Nanobody design against a DUF2442 domain-containing protein

The target is a DUF2442 domain-containing protein from a Chloroflexota bacterium.

Target sequence: MGGALKRSVASSKRTALILKPRGSASLRAKGAALALSVRCDDKRIYVAFDDGREVSKPLLPFLREASARERRNCRITDYKTAIYWPDLDEQVGVDWILDVPEDDVLELAGFKTMIFKRS

Starting nanobody, numbered sequentially along the chain: DVQLVESGGGVVQPGGSLRLSCVASGYTYRIAFMGWYRQAPGKEREKVAHIFNESNIKYADSAKGRFTISRDESKNTVYLQMNSLRPEDTAAYYCRAAMKYSDNDYWGQGTLVTVSS

Here is the predicted structure of the unmutated complex.
């Protein structure tokens, strides 16, 4: 529960579109997955996913500015859609790690999602 | 286009005070990190202080007890209050920001601080 508190949501008052639910197999075919474990060292973020992949990304600039202890103190959020660094009070979405749409990951995790169009 | 604009530099006597400001604009994602750096002539750029949030602030040893970093998120502005200034604080002071999802670091153009009698 606590790990999802900082979800970034655009503050736009756009008209929301009602999405048809998509099946789990369809979302996974598009590359969506949920995180099982994470570790972070001085150079990279490493994430293991429930579809068997292990994916890594170079540290984001703000992570490079954190101490080694702060950086390594990270965990998967309750719904498995983000990585959280408690010392920094920052989250990084699984969608960014996998380079997939955030809504695909959220829908795979069981959230009802709404599309917010960016003009 | 992210833009950082520093202000507040100038010439002061030893023991004086200055307040530096850095205003951020043009960003797309949350700014996760802001910091102040300085570079004296002939020296490497060094961190002076950084802020992730009110509970995560760090100072270089040379700044502890004399300088205070703070952030006004409503104005996307970071400040550096510099007290008890010494000649060795003479440098160009640069603001830096890192956004949550950007691979780029962003730097201001700098503001000059000169401490001399």
């Amino acid at each position: 529960m606590g790990g999802a508190l900082k979800r970034s949501v655009a503050s736009s008052k756009r008209t929301a579109l009602i999405l048809k639910p998509r099946g789990s197999a369809s979302l996974r075919a598009k590359g969506a997955a949920l995180a099982l474990s994470v570790r972070c060292d001085d150079k990279r973020i490493y994430v293991a996913f429930d579809d068997g992949r292990e994916v890594s990304k170079p540290l984001l600039p703000f992570l490079r500015e954190a101490s080694a202890r702060e950086r390594r103190n990270c965990r998967i959020t309750d719904y498995k859609t983000a990585i959280y660094w408690p010392d920094l009070d920052e989250q990084v979405g699984v969608d960014w790690i996998l380079d997939v749409p955030e809504d695909d990951v959220l829908e795979l995790a069981g959230f009802k999602t709404m599309i917010f169009k960016r003009s | 286009d992210v833009q950082l604009v520093e202000s507040g530099g100038g010439v002061v006597q030893p023991g004086g005070s200055l307040r530096l400001s850095c205003v951020a604009s043009g960003y797309t994602y949350r700014i996760a990190f802001m910091g102040w750096y300085r570079q004296a002539p002939g020296k490497e750029r060094e961190k002076v202080a950084h802020i992730f949030n009110e509970s995560n602030i760090k100072y270089a040893d040379s700044a502890k007890g004399r300088f205070t970093i703070s952030r006004d998120e409503s104005k996307n502005t970071v400040y550096l209050q510099m007290n008890s200034l010494r000649p060795e604080d003479t440098a160009a002071y640069y603001c830096r920001a890192a956004m949550k999802y950007s691979d780029n670091d962003y730097w201001g153009q700098g503001t000059l601080v000169t401490v001399s009698s």

All structures and binding effects described here are computed, not measured.

Round 1. What happens when the starting binder takes Phe33→Asn, Phe52→Trp and Lys100→His? Phe33 in CDR1 and Phe52 in CDR2 lie against target Phe62 and Glu65, with Phe52 also reaching Ala66 and Leu88. Lys100 in CDR3 hydrogen-bonds to the backbone of target Gln91. Prediction: binding is much weaker. No reliable pose emerges, perhaps because all three CDRs are disturbed at once.

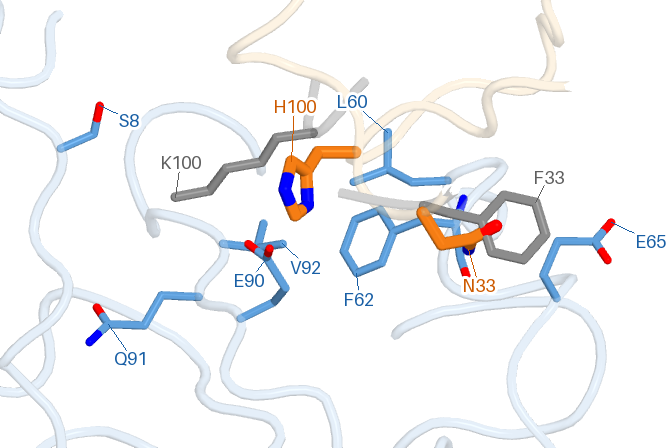
Lys100→His and Phe33→Asn near target Phe62, Glu65 and Gln91, with old side chains gray, new ones orange and target residues blue. These views use one predicted model apiece and draw its polar contacts as dashes; the text goes by what most predictions agree on, which may be fewer bonds.

Round 2. How does the starting binder fare with Ala32→Pro, Arg96→Pro and Tyr101→Asn? Ala32 in CDR1 touches target Phe62 and Glu90. In CDR3, Arg96 forms a salt bridge with target Glu65, while Tyr101 rests on Val92 and Trp96 and hydrogen-bonds to the Gly93 backbone. Prediction: far weaker binding. The placement becomes uncertain. A charge pair and an aromatic ring are removed, and the prolines may distort the backbone.

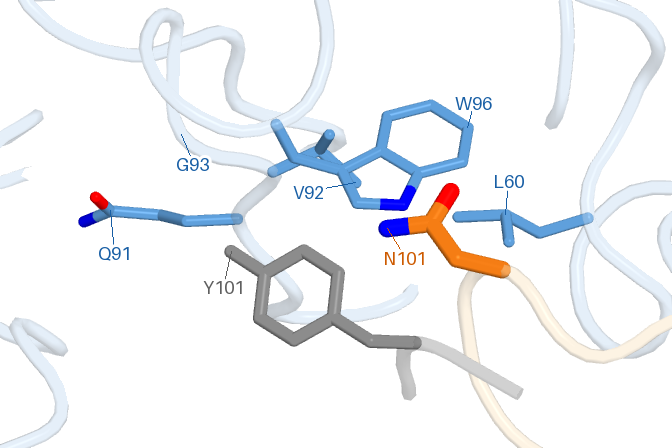
Tyr101→Asn beside target Val92, Gly93 and Trp96.

Round 3. What do Phe52→Met and Asn104→Val do to the starting binder? Phe52 covers the target patch around Phe62 and Leu88, while Asn104 in CDR3 only grazes target Pro61. Prediction: binding weakens sharply. Without a dependable pose, the contacts cannot show which swap matters.

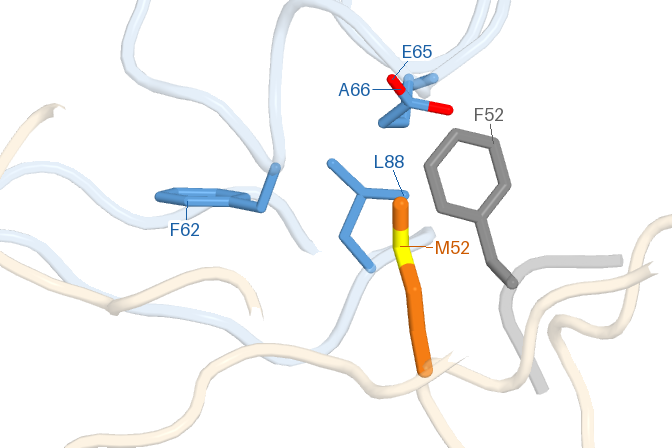
Phe52→Met among target Phe62, Glu65, Ala66 and Leu88.

Round 4. What if Phe52→Met comes with Tyr27→Gln and Ala98→Ile? Phe52 sits on that same patch, Tyr27 in CDR1 has no lasting target contact, and Ala98 in CDR3 touches target Pro61 and Phe62. Prediction: binding is stronger, and this design becomes the current lead. In a shifted pose, Met52 meets target Phe62 and Leu88, and Ile98 extends to Glu65. Binder Asn53 gains a hydrogen bond to the target Asp87 backbone, while Ala32 leaves Glu90. Isoleucine may fill space that alanine leaves open, though no swap is tested alone.

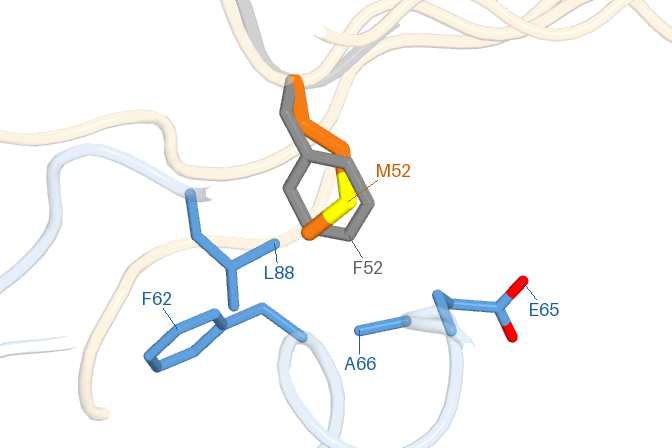
Phe52→Met with target Phe62, Glu65, Ala66 and Leu88.

Round 5. How does the current lead respond to Arg96→Leu, Ser102→Gly and Asp103→Asn, all in CDR3? Arg96 pairs with target Glu65, and the other two just brush target Pro61. Prediction: much weaker binding. The binder finds no convincing position. Leucine cannot balance the glutamate's charge, a plausible cause, though glycine may also loosen the loop.

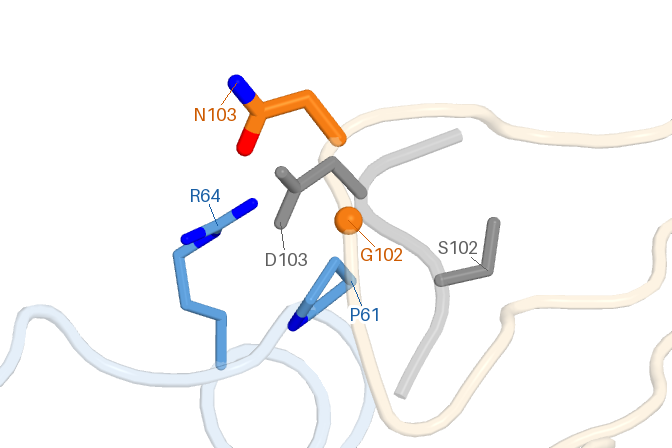
Asp103→Asn and Ser102→Gly near target Pro61 and Arg64.

Round 6. What follows from Ala32→Val, Asn53→Thr and Ile98→Ala? Ala32 touches target Phe62, Asn53 in CDR2 hydrogen-bonds to the backbone of target Asp87 and Leu88, and Ile98 lies on target Pro61, Phe62 and Glu65. Prediction: binding falls steeply. No pose is trustworthy. Shrinking residue 98 while removing the asparagine amide may cost both packing and hydrogen bonds.

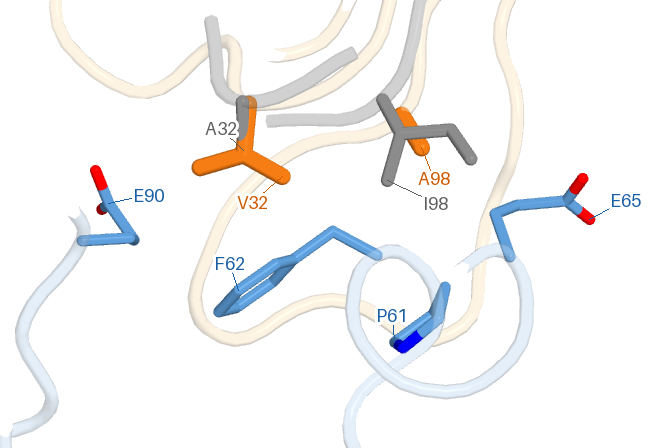
Ile98→Ala and Ala32→Val near target Pro61, Phe62, Glu65 and Glu90.

Round 7. What is the effect of Phe33→Lys and Lys100→Leu? Phe33 rests on target Glu65. Lys100 lies along target Phe62 and Glu90, forming a salt bridge with Glu90 and a hydrogen bond to the Gln91 backbone. Prediction: binding is far weaker. The binder docks differently, with Leu100 on target Leu106 and Phe111, and Lys33 skimming Tyr79 and Ile115. Exchanging the charged and hydrophobic positions probably spoils the match to the original site.

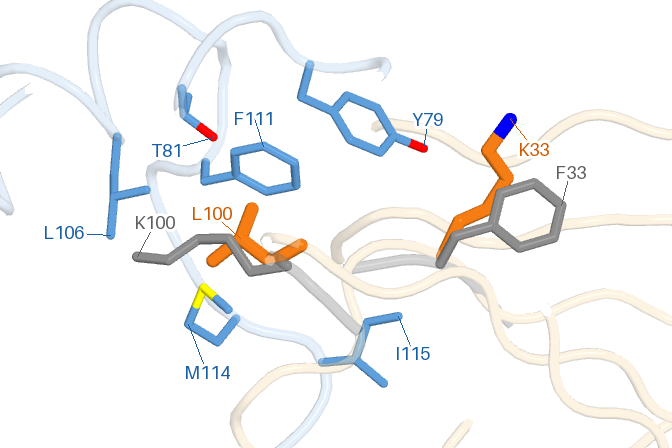
Lys100→Leu and Phe33→Lys near target Tyr79, Leu106, Phe111 and Ile115, with the old binder laid onto the new pose.

Round 8. What does Met99→Leu do alone? This CDR3 residue has no stable contact with the target. Prediction: binding strengthens, making this the current lead. The pose shifts, but Leu99 has no stable contact either, so contacts do not explain the gain. The less flexible leucine may help set the loop's shape.

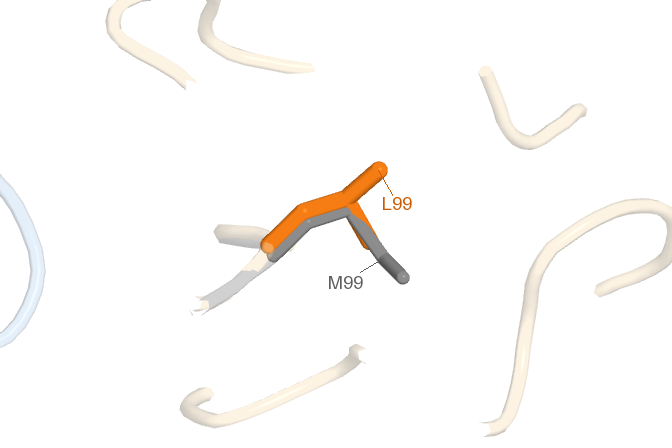
Met99→Leu, with no target residue close enough to draw.

Round 9. How do Ala32→Val and Met34→Leu in CDR1 affect the current lead? Ala32 now touches target Phe62 and Glu90, while Met34 has no persistent target contact. Prediction: stronger binding, and both swaps carry forward. Val32 keeps the same partners and Leu34 stays off the interface, while a shift in pose takes binder Ile98 away from target Glu65. Valine may fit more snugly against the target's ring, or leucine may help from within the fold.

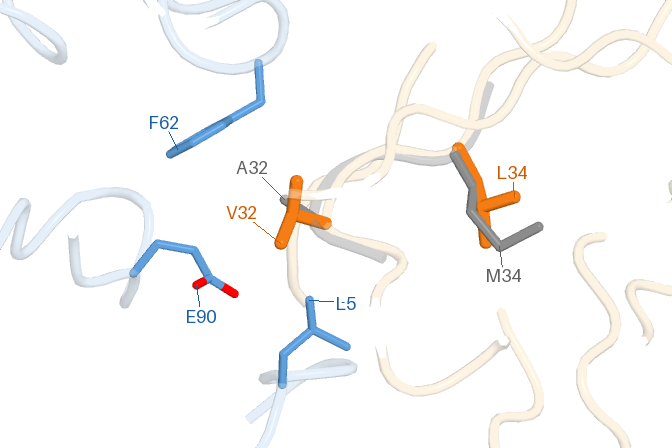
Ala32→Val and Met34→Leu, with target Leu5, Phe62 and Glu90.

Round 10. What comes of Asn56→Gly and Tyr101→Gln? Asn56 in CDR2 hydrogen-bonds to target Glu70 and the Asp87 backbone. Tyr101 nestles against target Leu60, Val92 and Trp96 and bonds to the Gly93 backbone. Prediction: binding is greatly weakened. The complex has no well-defined pose. Glycine lacks a side chain for hydrogen bonding, and glutamine, like asparagine in round 2, is probably a poor substitute for the ring.

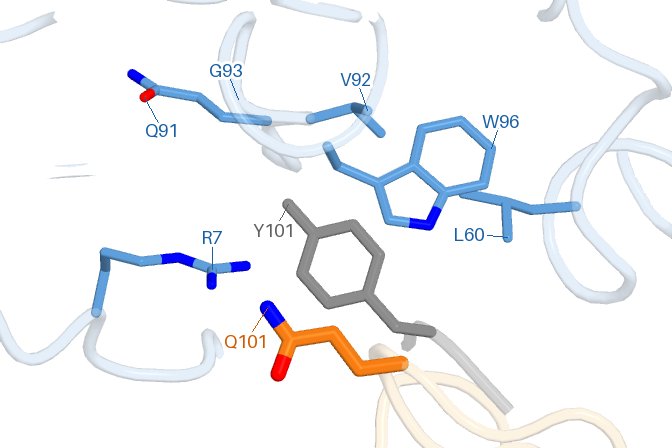
Tyr101→Gln near target Leu60, Val92, Gly93 and Trp96.

Round 11. Where do Val32→Ser, Glu54→Pro and Ile98→Leu take the design? Val32 sits on target Phe62 and Glu90, Glu54 in CDR2 has no regular partner on the target, and Ile98 covers target Pro61 and Phe62. Prediction: much weaker binding. As the pose shifts, Ser32 hydrogen-bonds to target Glu90, Pro54 stays clear, and Leu98 keeps only Pro61. Binder Tyr101 trades target Leu60 for Glu102. Poorer hydrophobic packing may outweigh the new bond.

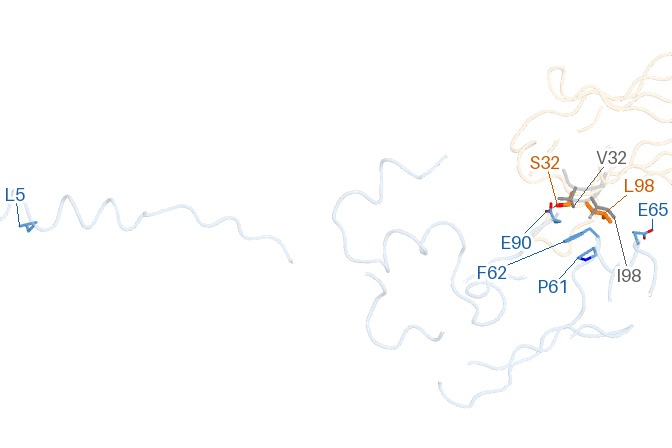
Val32→Ser and Ile98→Leu beside target Pro61, Phe62 and Glu90.

Round 12. What happens with Ile98→Val, Ser102→Tyr and Asp103→Tyr? Ile98 contacts target Pro61 and Phe62, while the other two lie at the fringe of Pro61. Prediction: binding drops sharply. Tyr102 reaches target Trp96 and the Val100 to Val105 stretch, and Tyr103 lies on Leu60, Phe62 and Val92, hydrogen-bonding to Glu90 and the Gln91 backbone. However, Val98 loses target Phe62, binder Tyr101 loses Leu60, and binder Arg96 approaches the like-charged target Arg64. The rings seem to displace existing packing, which even a new salt bridge from binder Arg30 to target Glu102 does not offset.

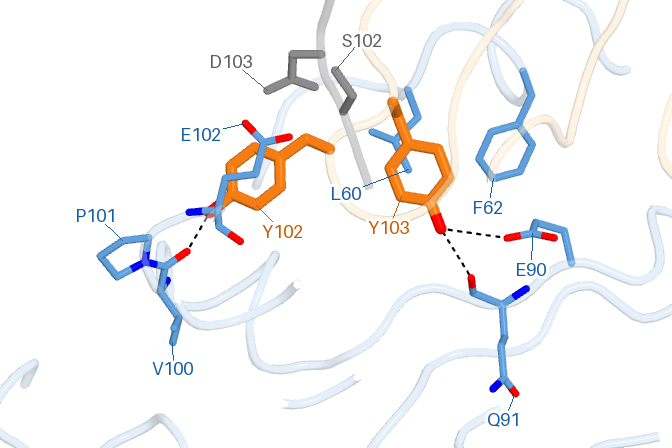
Asp103→Tyr and Ser102→Tyr near target Leu60, Phe62, Glu90 and Pro101, with the old binder laid onto the new pose.

Round 13. What does Met52→Lys do by itself? Met52 now lies against target Glu65, Ala66 and Leu88. Prediction: binding is much weaker. Lys52 makes only glancing contact with target Leu88 and Glu90, and binder Asn53 loses its hydrogen bond to the Leu88 backbone. Despite the nearby glutamates, this spot appears to need nonpolar packing.

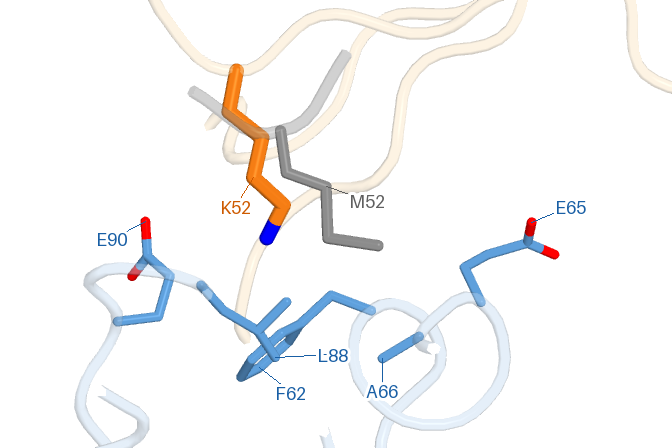
Met52→Lys among target Glu65, Ala66, Leu88 and Glu90.

Round 14. How does the current lead take Asn53→Asp and Glu54→Asp? Asn53 hydrogen-bonds to the target Leu88 backbone, and Glu54 has no consistent target contact. Prediction: far weaker binding. No credible pose remains. Aspartate lacks asparagine's hydrogen-bond donor and adds negative charge near target Asp87, Asp89 and Glu90, which probably repel it.

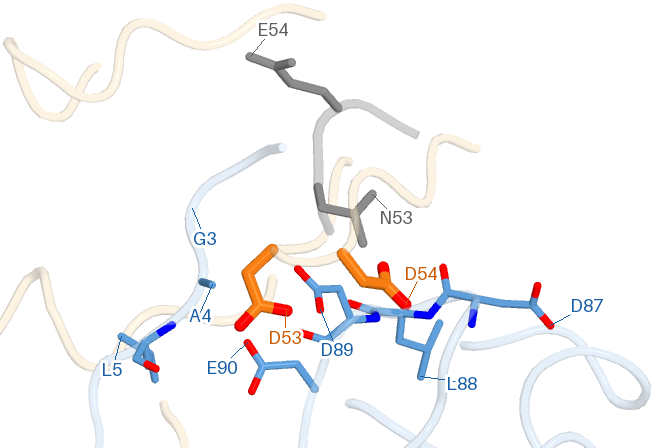
Glu54→Asp and Asn53→Asp near target Asp87, Leu88, Asp89 and Glu90.

Round 15. What about Ile31→Arg alone? Ile31 in CDR1 makes no sustained contact with the target. Prediction: binding weakens greatly. The pose shifts, yet Arg31 finds no lasting partner, so its contacts leave the loss unexplained. Isoleucine may support the loop from within.

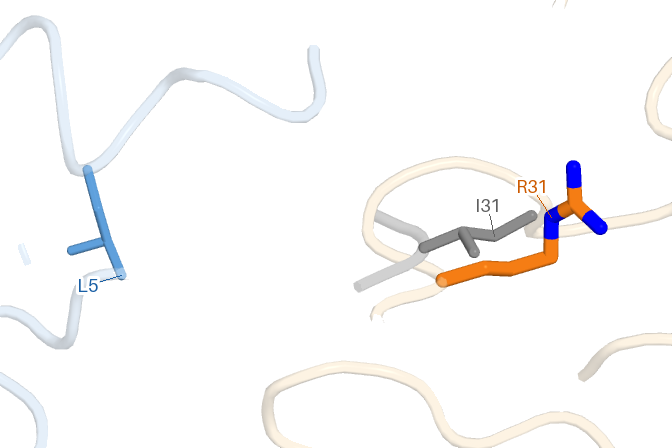
Ile31→Arg near target Leu5.

Round 16. What results from Val32→Ser, Asn53→Thr and Glu54→Pro? Val32 touches target Phe62 and Glu90, Asn53 bonds to the target Leu88 backbone, and Glu54 has no steady partner. Prediction: binding is weaker. In a shifted pose, Ser32 keeps both contacts and hydrogen-bonds to target Glu90. Thr53 touches target Leu88 without the backbone bond, Pro54 stays clear, and binder Ile98 regains target Glu65. The lost bond may contribute. The decline is milder than in round 11, which shares two swaps, suggesting that Leu98 is costlier than Thr53.

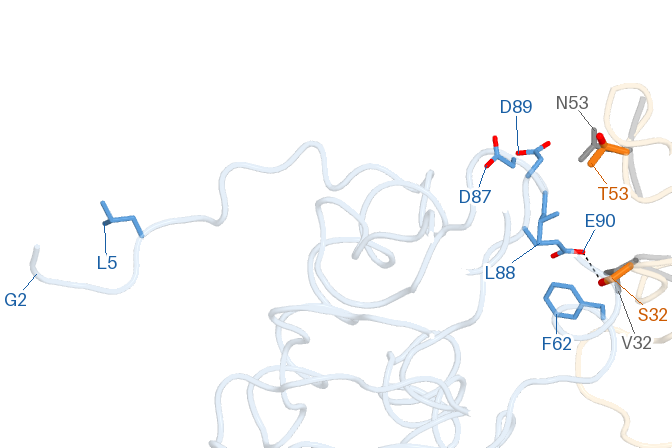
Val32→Ser and Asn53→Thr near target Phe62, Leu88 and Glu90.

The best design overall is the lead from round 9, carrying Tyr27→Gln, Ala32→Val, Met34→Leu, Phe52→Met, Ala98→Ile and Met99→Leu. Its predicted binding is far stronger than the starting binder's, and its interface is modelled with confidence.

Final sequence: DVQLVESGGGVVQPGGSLRLSCVASGQTYRIVFLGWYRQAPGKEREKVAHIMNESNIKYADSAKGRFTISRDESKNTVYLQMNSLRPEDTAAYYCRAILKYSDNDYWGQGTLVTVSS

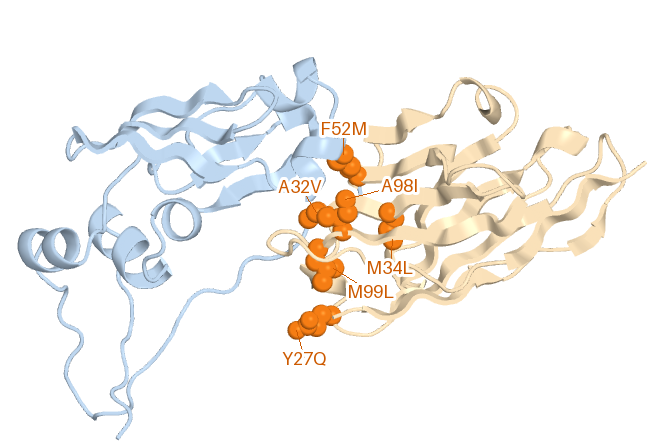
The whole final complex, with the target pale blue, the binder pale orange and side chains that differ from the start shown as orange spheres.

For this target, the predictions favor close hydrophobic packing bordered by positive charges and hydrogen bonds. Binder Val32 and Ile98 meet target Phe62, with Ile98 also covering Pro61. Position 52 suits a nonpolar side chain such as methionine against target Ala66 and Leu88, and Phe33 rests on target Glu65. Position 101 favors tyrosine, which lies on target Leu60, Val92 and Trp96 and bonds to the Gly93 backbone.

The target's glutamates call for positive partners: binder Lys47 and Arg96 for Glu65, Lys58 for Glu70, and Lys100 for Glu90. Neutral asparagines at binder positions 53 and 56 suit the backbone of target Leu88 and Asp87. Away from direct contact, the predictions favor Ile31 and Leu99.

They most clearly disfavor lysine at binder position 52 and arginine at 31, each tested alone. Combined swaps also argue, less directly, against removing the charge at 96 or 100, replacing Phe33 or Tyr101 with polar side chains, putting aspartate at 53, changing Ile98, or crowding 102 and 103 with aromatic rings.